Fitting a minibinder to a viral VRR-NUC domain

This site poses a problem of mixed chemistry: aromatic rings and methionines lie among lysines, arginines and exposed backbone. A binder has to cover the greasy parts without stranding polar groups away from water. The target is a VRR-NUC domain-containing protein from Prokaryotic dsDNA virus sp., and the binder has three helices and 79 residues.

Target sequence: MKNNEYQLQKNVIKYIKLKYPSLLYCASAGGMRTSMTQAKKMKATGYKKGFPDLFIYEPKGKYHGLALELKIKKGRPTKSQLDWRNELNKRNYVSEITYGFDQTIEILERYLSGKICELNKEKCKKKSKN

Starting binder: QKTYERAFKSMSESPGGDEIIKTQIGQLRYDIFVVKMQLKDPDSDIEELKEDLRNLKRNLKFLKFFLKLIQEERKKEKQ

Backbone model:
């Protein structure tokens, strides 16, 4: 059986290809990497651990794109994944760690429809509060 | 074409957009290596891995081109 995160990513990509065939994205083989360990090779490629597995290059408002780290429901993010999420949000990307197919698709759809404030309700409310 | 142009303009304006693309290129190079190694395993799903490899190579070519455009745009901004 292939890694459950691998299968989650494949299902998300299938969804994107069907509904948004012209969308520019980059998907890594993140789920597969855990089955083959070659740390020296990772350094030689310039790979930085924790970078999100899925990146959508569609800008929305002030945001330059969407970066998603896909986890199965019982998965836990690493410190490097959290650091990248925080860094990308500071640079005006929407960056989230998502758990399971349904949550991933919900966030993807909210982003692509331009409902950014709904993704960051707490931030939007705090910024607009006097 | 239009989607591509929006993405290029936005990433060129993003602080560290080229660093992000470089990081993704590194990810894809590593992923390509991993998939090629898995293709040597006779118990693997060869057809699925070949599809994965093709997609990774296509994305890598796109990102290298994208990086070149971003770097060229930043040269213009310095002038």
């Amino acid at each position: 059986m292939k890694n459950n995160e691998y299968q989650l990513q494949k299902n998300v990509i299938k969804y994107i290809k069907l509904k948004y065939p012209s969308l520019l994205y980059c998907a890594s083989a993140g789920g597969m990497r855990t089955s083959m360990t070659q740390a020296k090779k990772m350094k030689a490629t310039g790979y930085k651990k924790g970078f999100p597995d899925l990146f959508i290059y569609e800008p929305k408002g002030k945001y330059h794109g969407l970066a998603l780290e896909l986890k199965i429901k019982k998965g836990r993010p690493t410190k490097s994944q959290l650091d990248w999420r925080n860094e990308l949000n500071k640079r005006n990307y929407v960056s989230e760690i998502t758990y399971g197919f349904d949550q991933t698709i919900e966030i993807l759809e909210r982003y692509l429809s331009g409902k950014i404030c709904e993704l960051n309700k707490e931030k939007c409310k705090k910024k607009s509060k006097n | 074409q239009k989607t591509y142009e929006r993405a290029f303009k936005s990433m060129s304006e993003s602080p560290g957009g080229d660093e992000i693309i470089k990081t993704q290129i590194g990810q894809l190079r590593y992923d390509i290596f991993v998939v090629k190694m898995q293709l040597k395993d006779p118990d693997s799903d060869i057809e699925e891995l070949k599809e994965d490899l093709r997609n990774l190579k296509r994305n890598l070519k796109f990102l290298k081109f994208f990086l070149k455009l971003i770097q060229e745009e930043r040269k213009k901004e310095k002038q």

Every structure and binding outcome here is computed, with nothing measured in a lab. Each round makes substitutions in the template, the best design so far. Residues belong to the binder unless marked as the target's.

Round 1. Q: What do A7E in helix 1 and D45R in a loop do?
A: Predicted affinity decreases sharply, and the model cannot place the binder reliably. A7 sits against target Y57, while D45 has no lasting contact. Burying a charge beside that ring is a plausible cause, though neither substitution is tested alone.

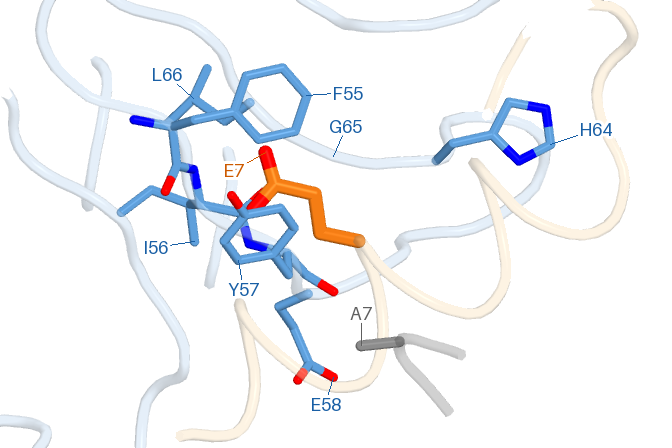
A7E laid onto the earlier pose near target F55, Y57 and H64, with the old side chain gray, the new one orange and target residues blue. Each close-up shows one of several predicted models, with close polar atoms joined by dashes; some don't hold up in repeat predictions, and the text doesn't count them.

Round 2. Q: How about F33W in helix 2 with E48Y in helix 3?
A: The variant is predicted to bind more weakly. W33 keeps target Q38 but loses K41. Y48 still touches target Y6 and K10, but without a charge to complement the lysine, and D52 loses its polar bonds to both.

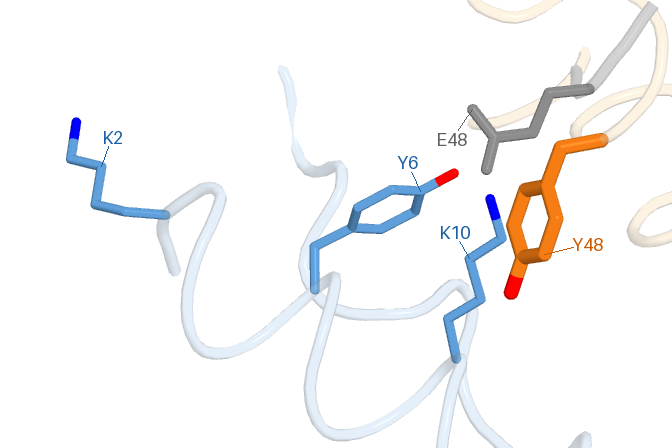
E48Y with target K2, Y6 and K10.

Round 3. Q: What follows from M11Y, Y30D and E48D, one in each helix?
A: Predicted affinity is far lower, with no dependable pose. In the template, M11 meets target Y57 and Y93, and Y30 covers target K41, M42 and T45. Aspartate probably cannot replace that broad ring, but the three effects are entangled.

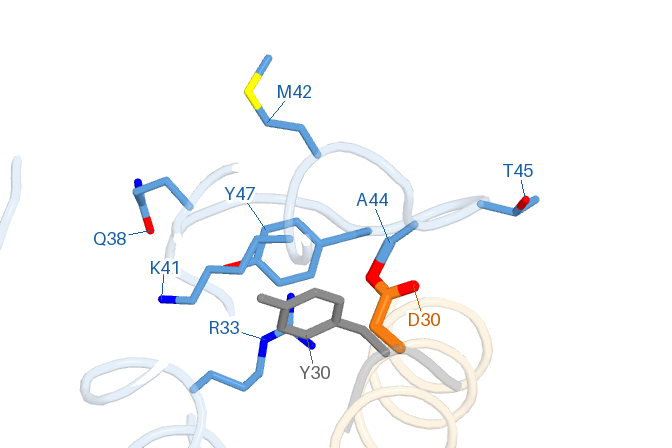
Y30D with target K41, M42, T45 and Y47.

Round 4. Q: And M11N in helix 1 with I21K in helix 2?
A: By the model, binding is much less likely, and the pose is uncertain. Both original side chains touch target Y57, so an amide and a charge presumably spoil its nonpolar cover.

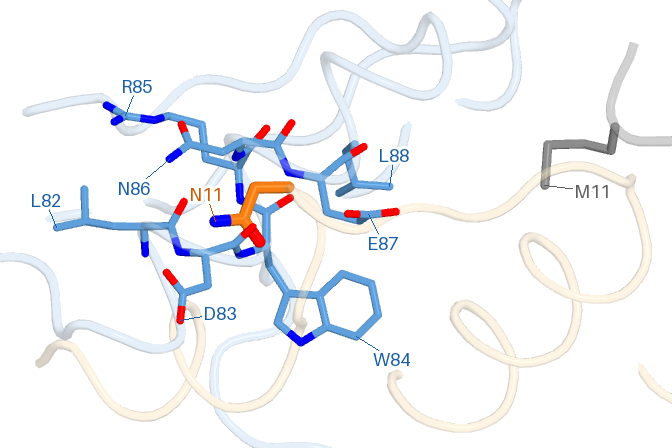
M11N laid onto the earlier pose, with target W84, R85 and L88.

Round 5. Q: What happens with V34F and Q38H in helix 2?
A: Predicted affinity holds about level. Both original residues only graze target M32. F34 now rests on it and H38 reaches target M1, but E19 loses its salt bridge to target R91, perhaps offsetting the gains.

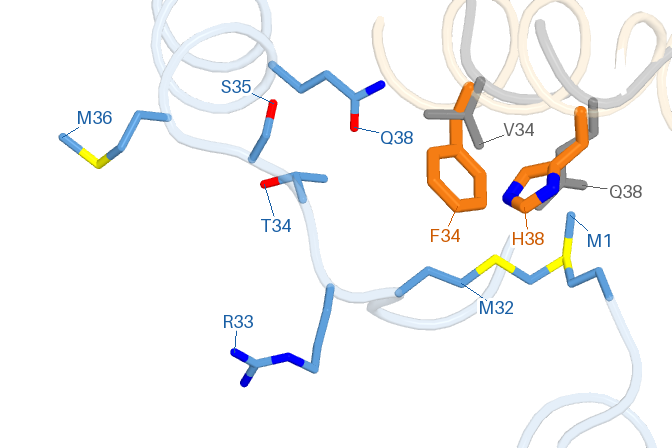
V34F and Q38H with target M1, M32 and Q38.

Round 6. Q: What if F33W is paired with D52M in helix 3?
A: Predicted affinity increases, and this becomes the template. W33 touches target Q38 and K41, as phenylalanine did. Position 52 trades a hydrogen bond to target Y6 and a salt bridge to K10 for nonpolar contact with target Y6 and M32. Methionine's flexible chain seems to suit that pocket, though its share of the gain is not isolated.

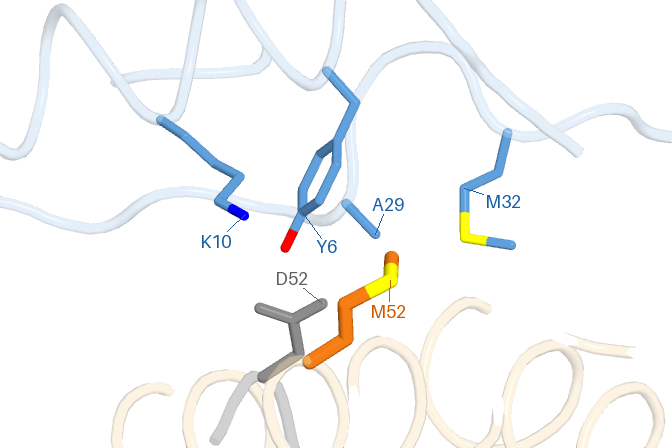
D52M with target Y6, K10 and M32.

Round 7. Q: How do Q24M in helix 2, plus K50E and F62I in helix 3, fare?
A: The design is predicted to bind far more weakly. M24 keeps aromatic neighbours but cannot make glutamine's hydrogen bond to target Y57. I62 loses the ring's contacts with target L24 and Y57, and position 50 stays off the interface.

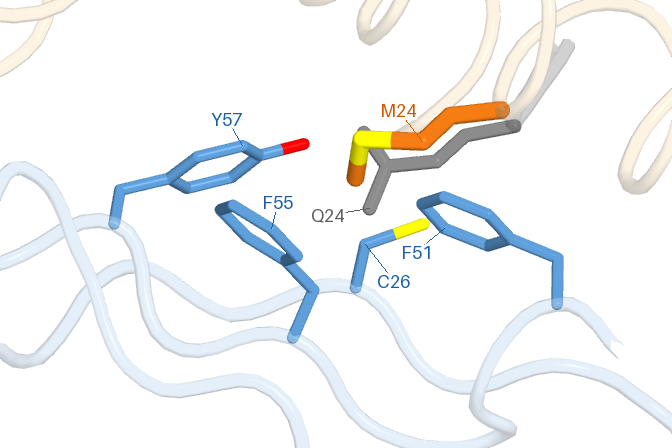
Q24M with target C26, F51, F55 and Y57.

Round 8. Q: What about Q24M with I20V, also in helix 2?
A: Predicted affinity drops steeply. The shorter V20 keeps target F55, L88 and Y93 but loses F51. M24 again lacks the bond to target Y57, suggesting that this mostly nonpolar patch needs a polar partner.

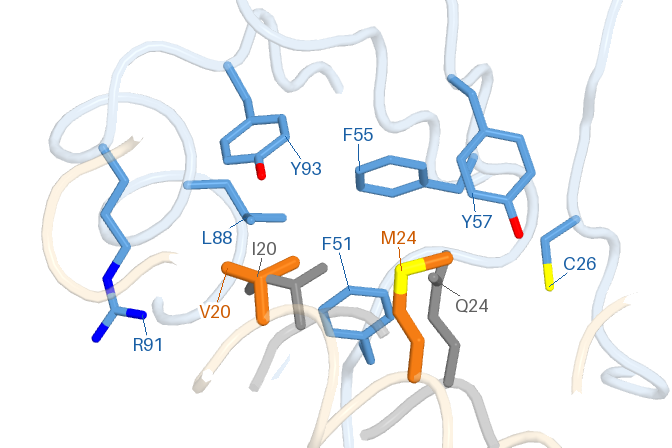
I20V and Q24M with target F51, F55, Y57 and L88.

Round 9. Q: What comes of Q27N in helix 2, with N55E and F66L in helix 3?
A: Predicted affinity is essentially unchanged. N27 loses target F51 but preserves the hydrogen bond to target K48's backbone, and L66 still reaches target Y57. E55 adds a salt bridge to target K17, with no net benefit for the trio.

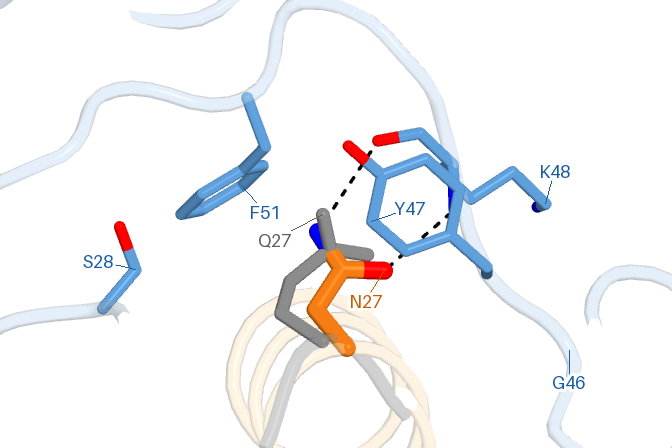
Q27N with target Y47, K48 and F51.

Round 10. Q: And N55E with E48M and the loop substitution G16I?
A: The model finds binding about equally likely. I16 covers target R91 and Y93, where glycine offered almost nothing, and E55 pairs with target K17. M48 gives up polar bonds to target Q7 and K10, which may cancel those gains.

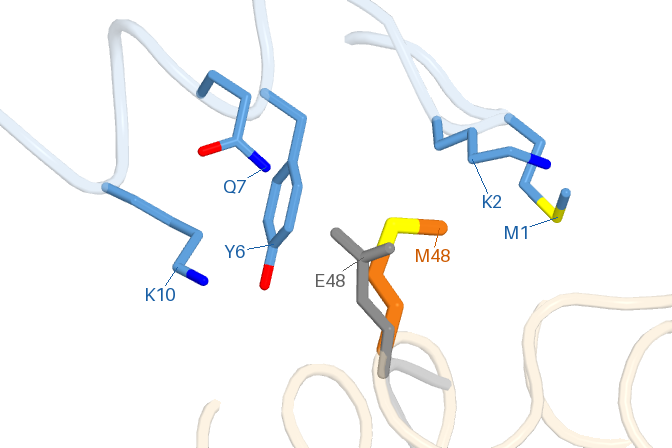
E48M with target M1, Y6, Q7 and K10.

Round 11. Q: What do L28D in helix 2, D45E in a loop and F62L in helix 3 do?
A: Predicted affinity is lower. D28 loses leucine's contact with target S28 and brings a charge near target C26. L62 keeps target L24 but not Y57, while E45 has no stable partner. Thinner nonpolar cover may be responsible.

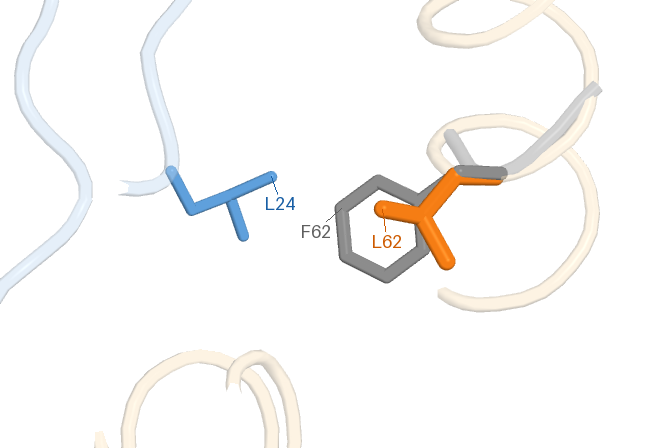
F62L with target L24, the old binder laid onto the new pose.

Round 12. Q: How does the binder take A7W and the loop substitution S14T?
A: It is predicted to bind much more weakly. W7 still touches target Y57, but I21 no longer does, hinting at crowding. T14 hydrogen bonds to target H64 instead of Y93.

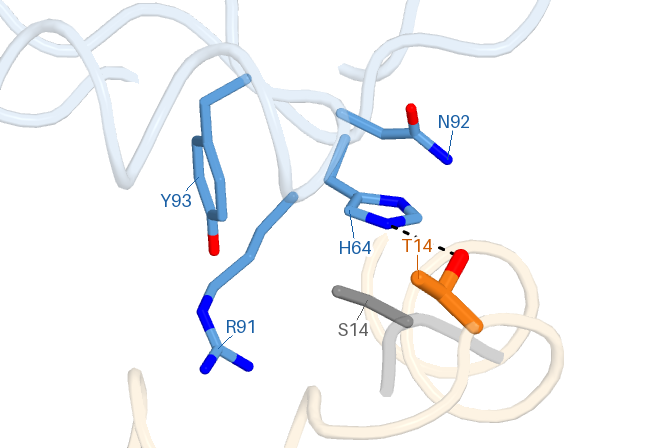
S14T with target H64 and Y93.

Round 13. Q: What about Y4G and A7S in helix 1, with Q38R in helix 2?
A: Predicted affinity decreases greatly. The binder adopts another pose, in which none of the three holds a contact. Removing the ring from target L24 and putting a hydroxyl by target Y57 may unseat helix 1, which glycine could also destabilize.

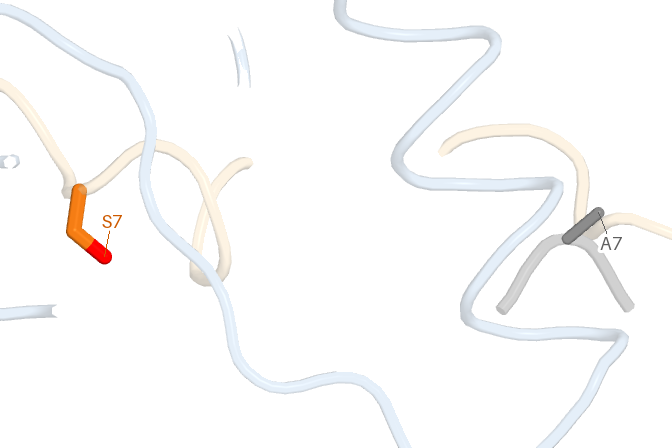
A7S, with the old binder laid onto the new pose and no target residue near enough to draw.

Round 14. Q: What is the effect of Y4H with Y30A?
A: Binding is far less likely, by the model. H4 stays on target L24, whereas A30 keeps only target M42 and Y47, losing T34, K41 and T45. That lost coverage is the likelier cause.

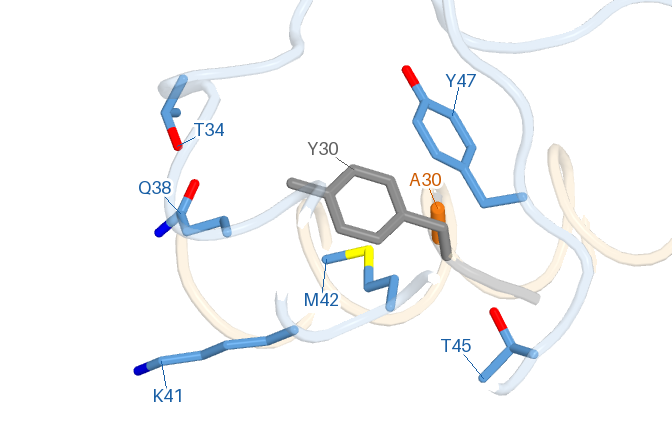
Y30A with target K41, M42, T45 and Y47.

Round 15. Q: And G26T and Q27S in helix 2, with L63V in helix 3?
A: Predicted affinity goes down. T26 adds little contact, and V63 keeps target C26 but loses Y57. Unlike asparagine, S27 misses target K48's backbone, perhaps because it is too short.

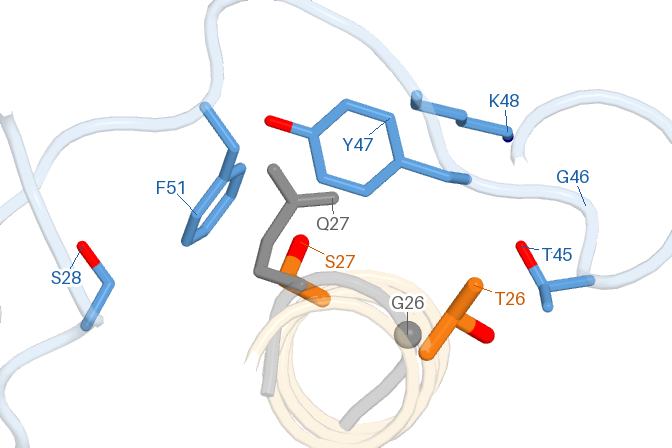
Q27S and G26T with target G46, Y47, K48 and F51.

Round 16. Q: How do T23N and Q38I in helix 2 fare with E51Q in helix 3?
A: Weaker binding is predicted. N23 hydrogen bonds to target K48's backbone while Q27 switches to that of target F51, and T3 and Y4 leave target L24. Positions 38 and 51 remain marginal, and the contacts point to no clear cause.

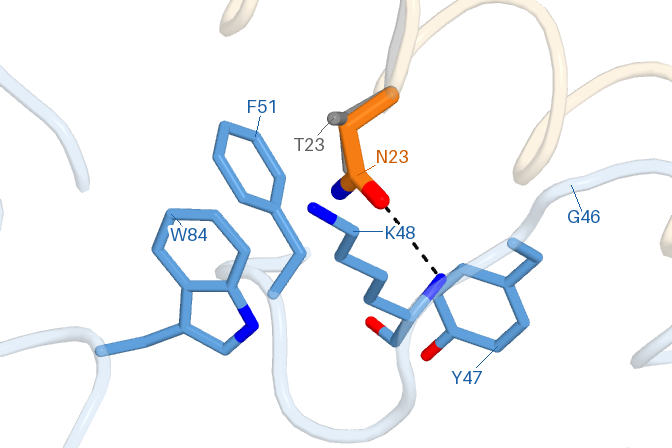
T23N with target K48, F51 and W84.

Round 17. Q: What follows from T3Q and R6I in helix 1, plus D31T in helix 2?
A: Predicted affinity is much lower. Q3 moves from target L24 to S22, and I6 forfeits the salt bridge to target E58. Since T31 keeps the hydrogen bond to target A29's backbone, helix 1 is the stronger suspect.

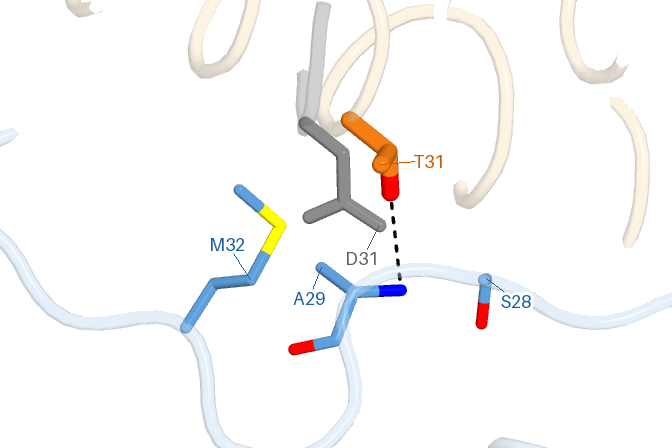
D31T with target S28, A29 and M32.

Round 18. Q: What happens with G16I, Y30W and E51D?
A: The variant is predicted to bind more tightly and becomes the template. I16 covers target R91 and Y93, as in round 10, and D51 has no lasting contact. W30 keeps target K41, M42, T45 and Y47 and exchanges T34 for Q38. Its larger ring plausibly suits this broad surface, though the credit cannot be divided.

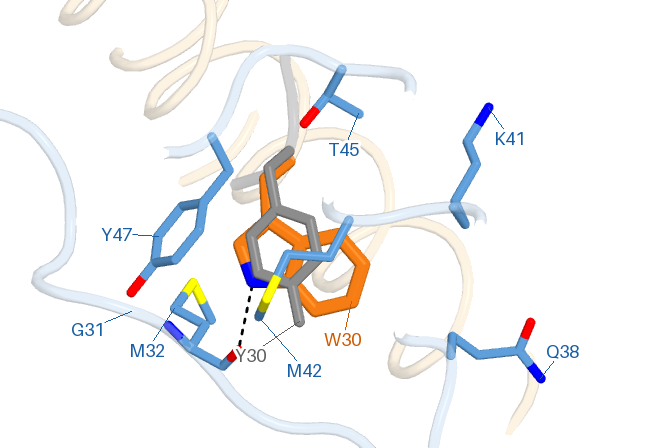
Y30W with target Q38, K41, M42, T45 and Y47.

The best design carries G16I, Y30W, F33W, E51D and D52M. Its modelled interface is confident, and its predicted affinity is far higher than the start's.

Final binder: QKTYERAFKSMSESPIGDEIIKTQIGQLRWDIWVVKMQLKDPDSDIEELKDMLRNLKRNLKFLKFFLKLIQEERKKEKQ

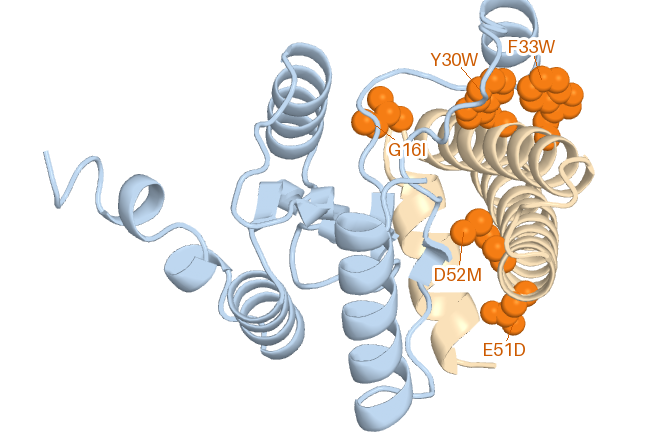
The final complex, with the target pale blue, the binder pale orange and side chains that differ from the start as orange spheres.

What does this target want? With the caution that substitutions always came in groups, the predictions favor nonpolar cover around target Y57, F55 and Y93: a small A7, with M11, I20 and I21, and perhaps I16. They favor a large aromatic at 30 across target K41, M42 and T45, methionine at 52 against target Y6 and M32, and rings at 4 and 62 on target L24.

The favored polar residues have specific partners: Q24 with target Y57, S14 with target Y93, R6 with target E58, and an amide at 27 with target K48's backbone. The predictions argue against charge or bulk at 7, methionine at 24, a small residue at 30, and polar replacements at 11, 21 and 28.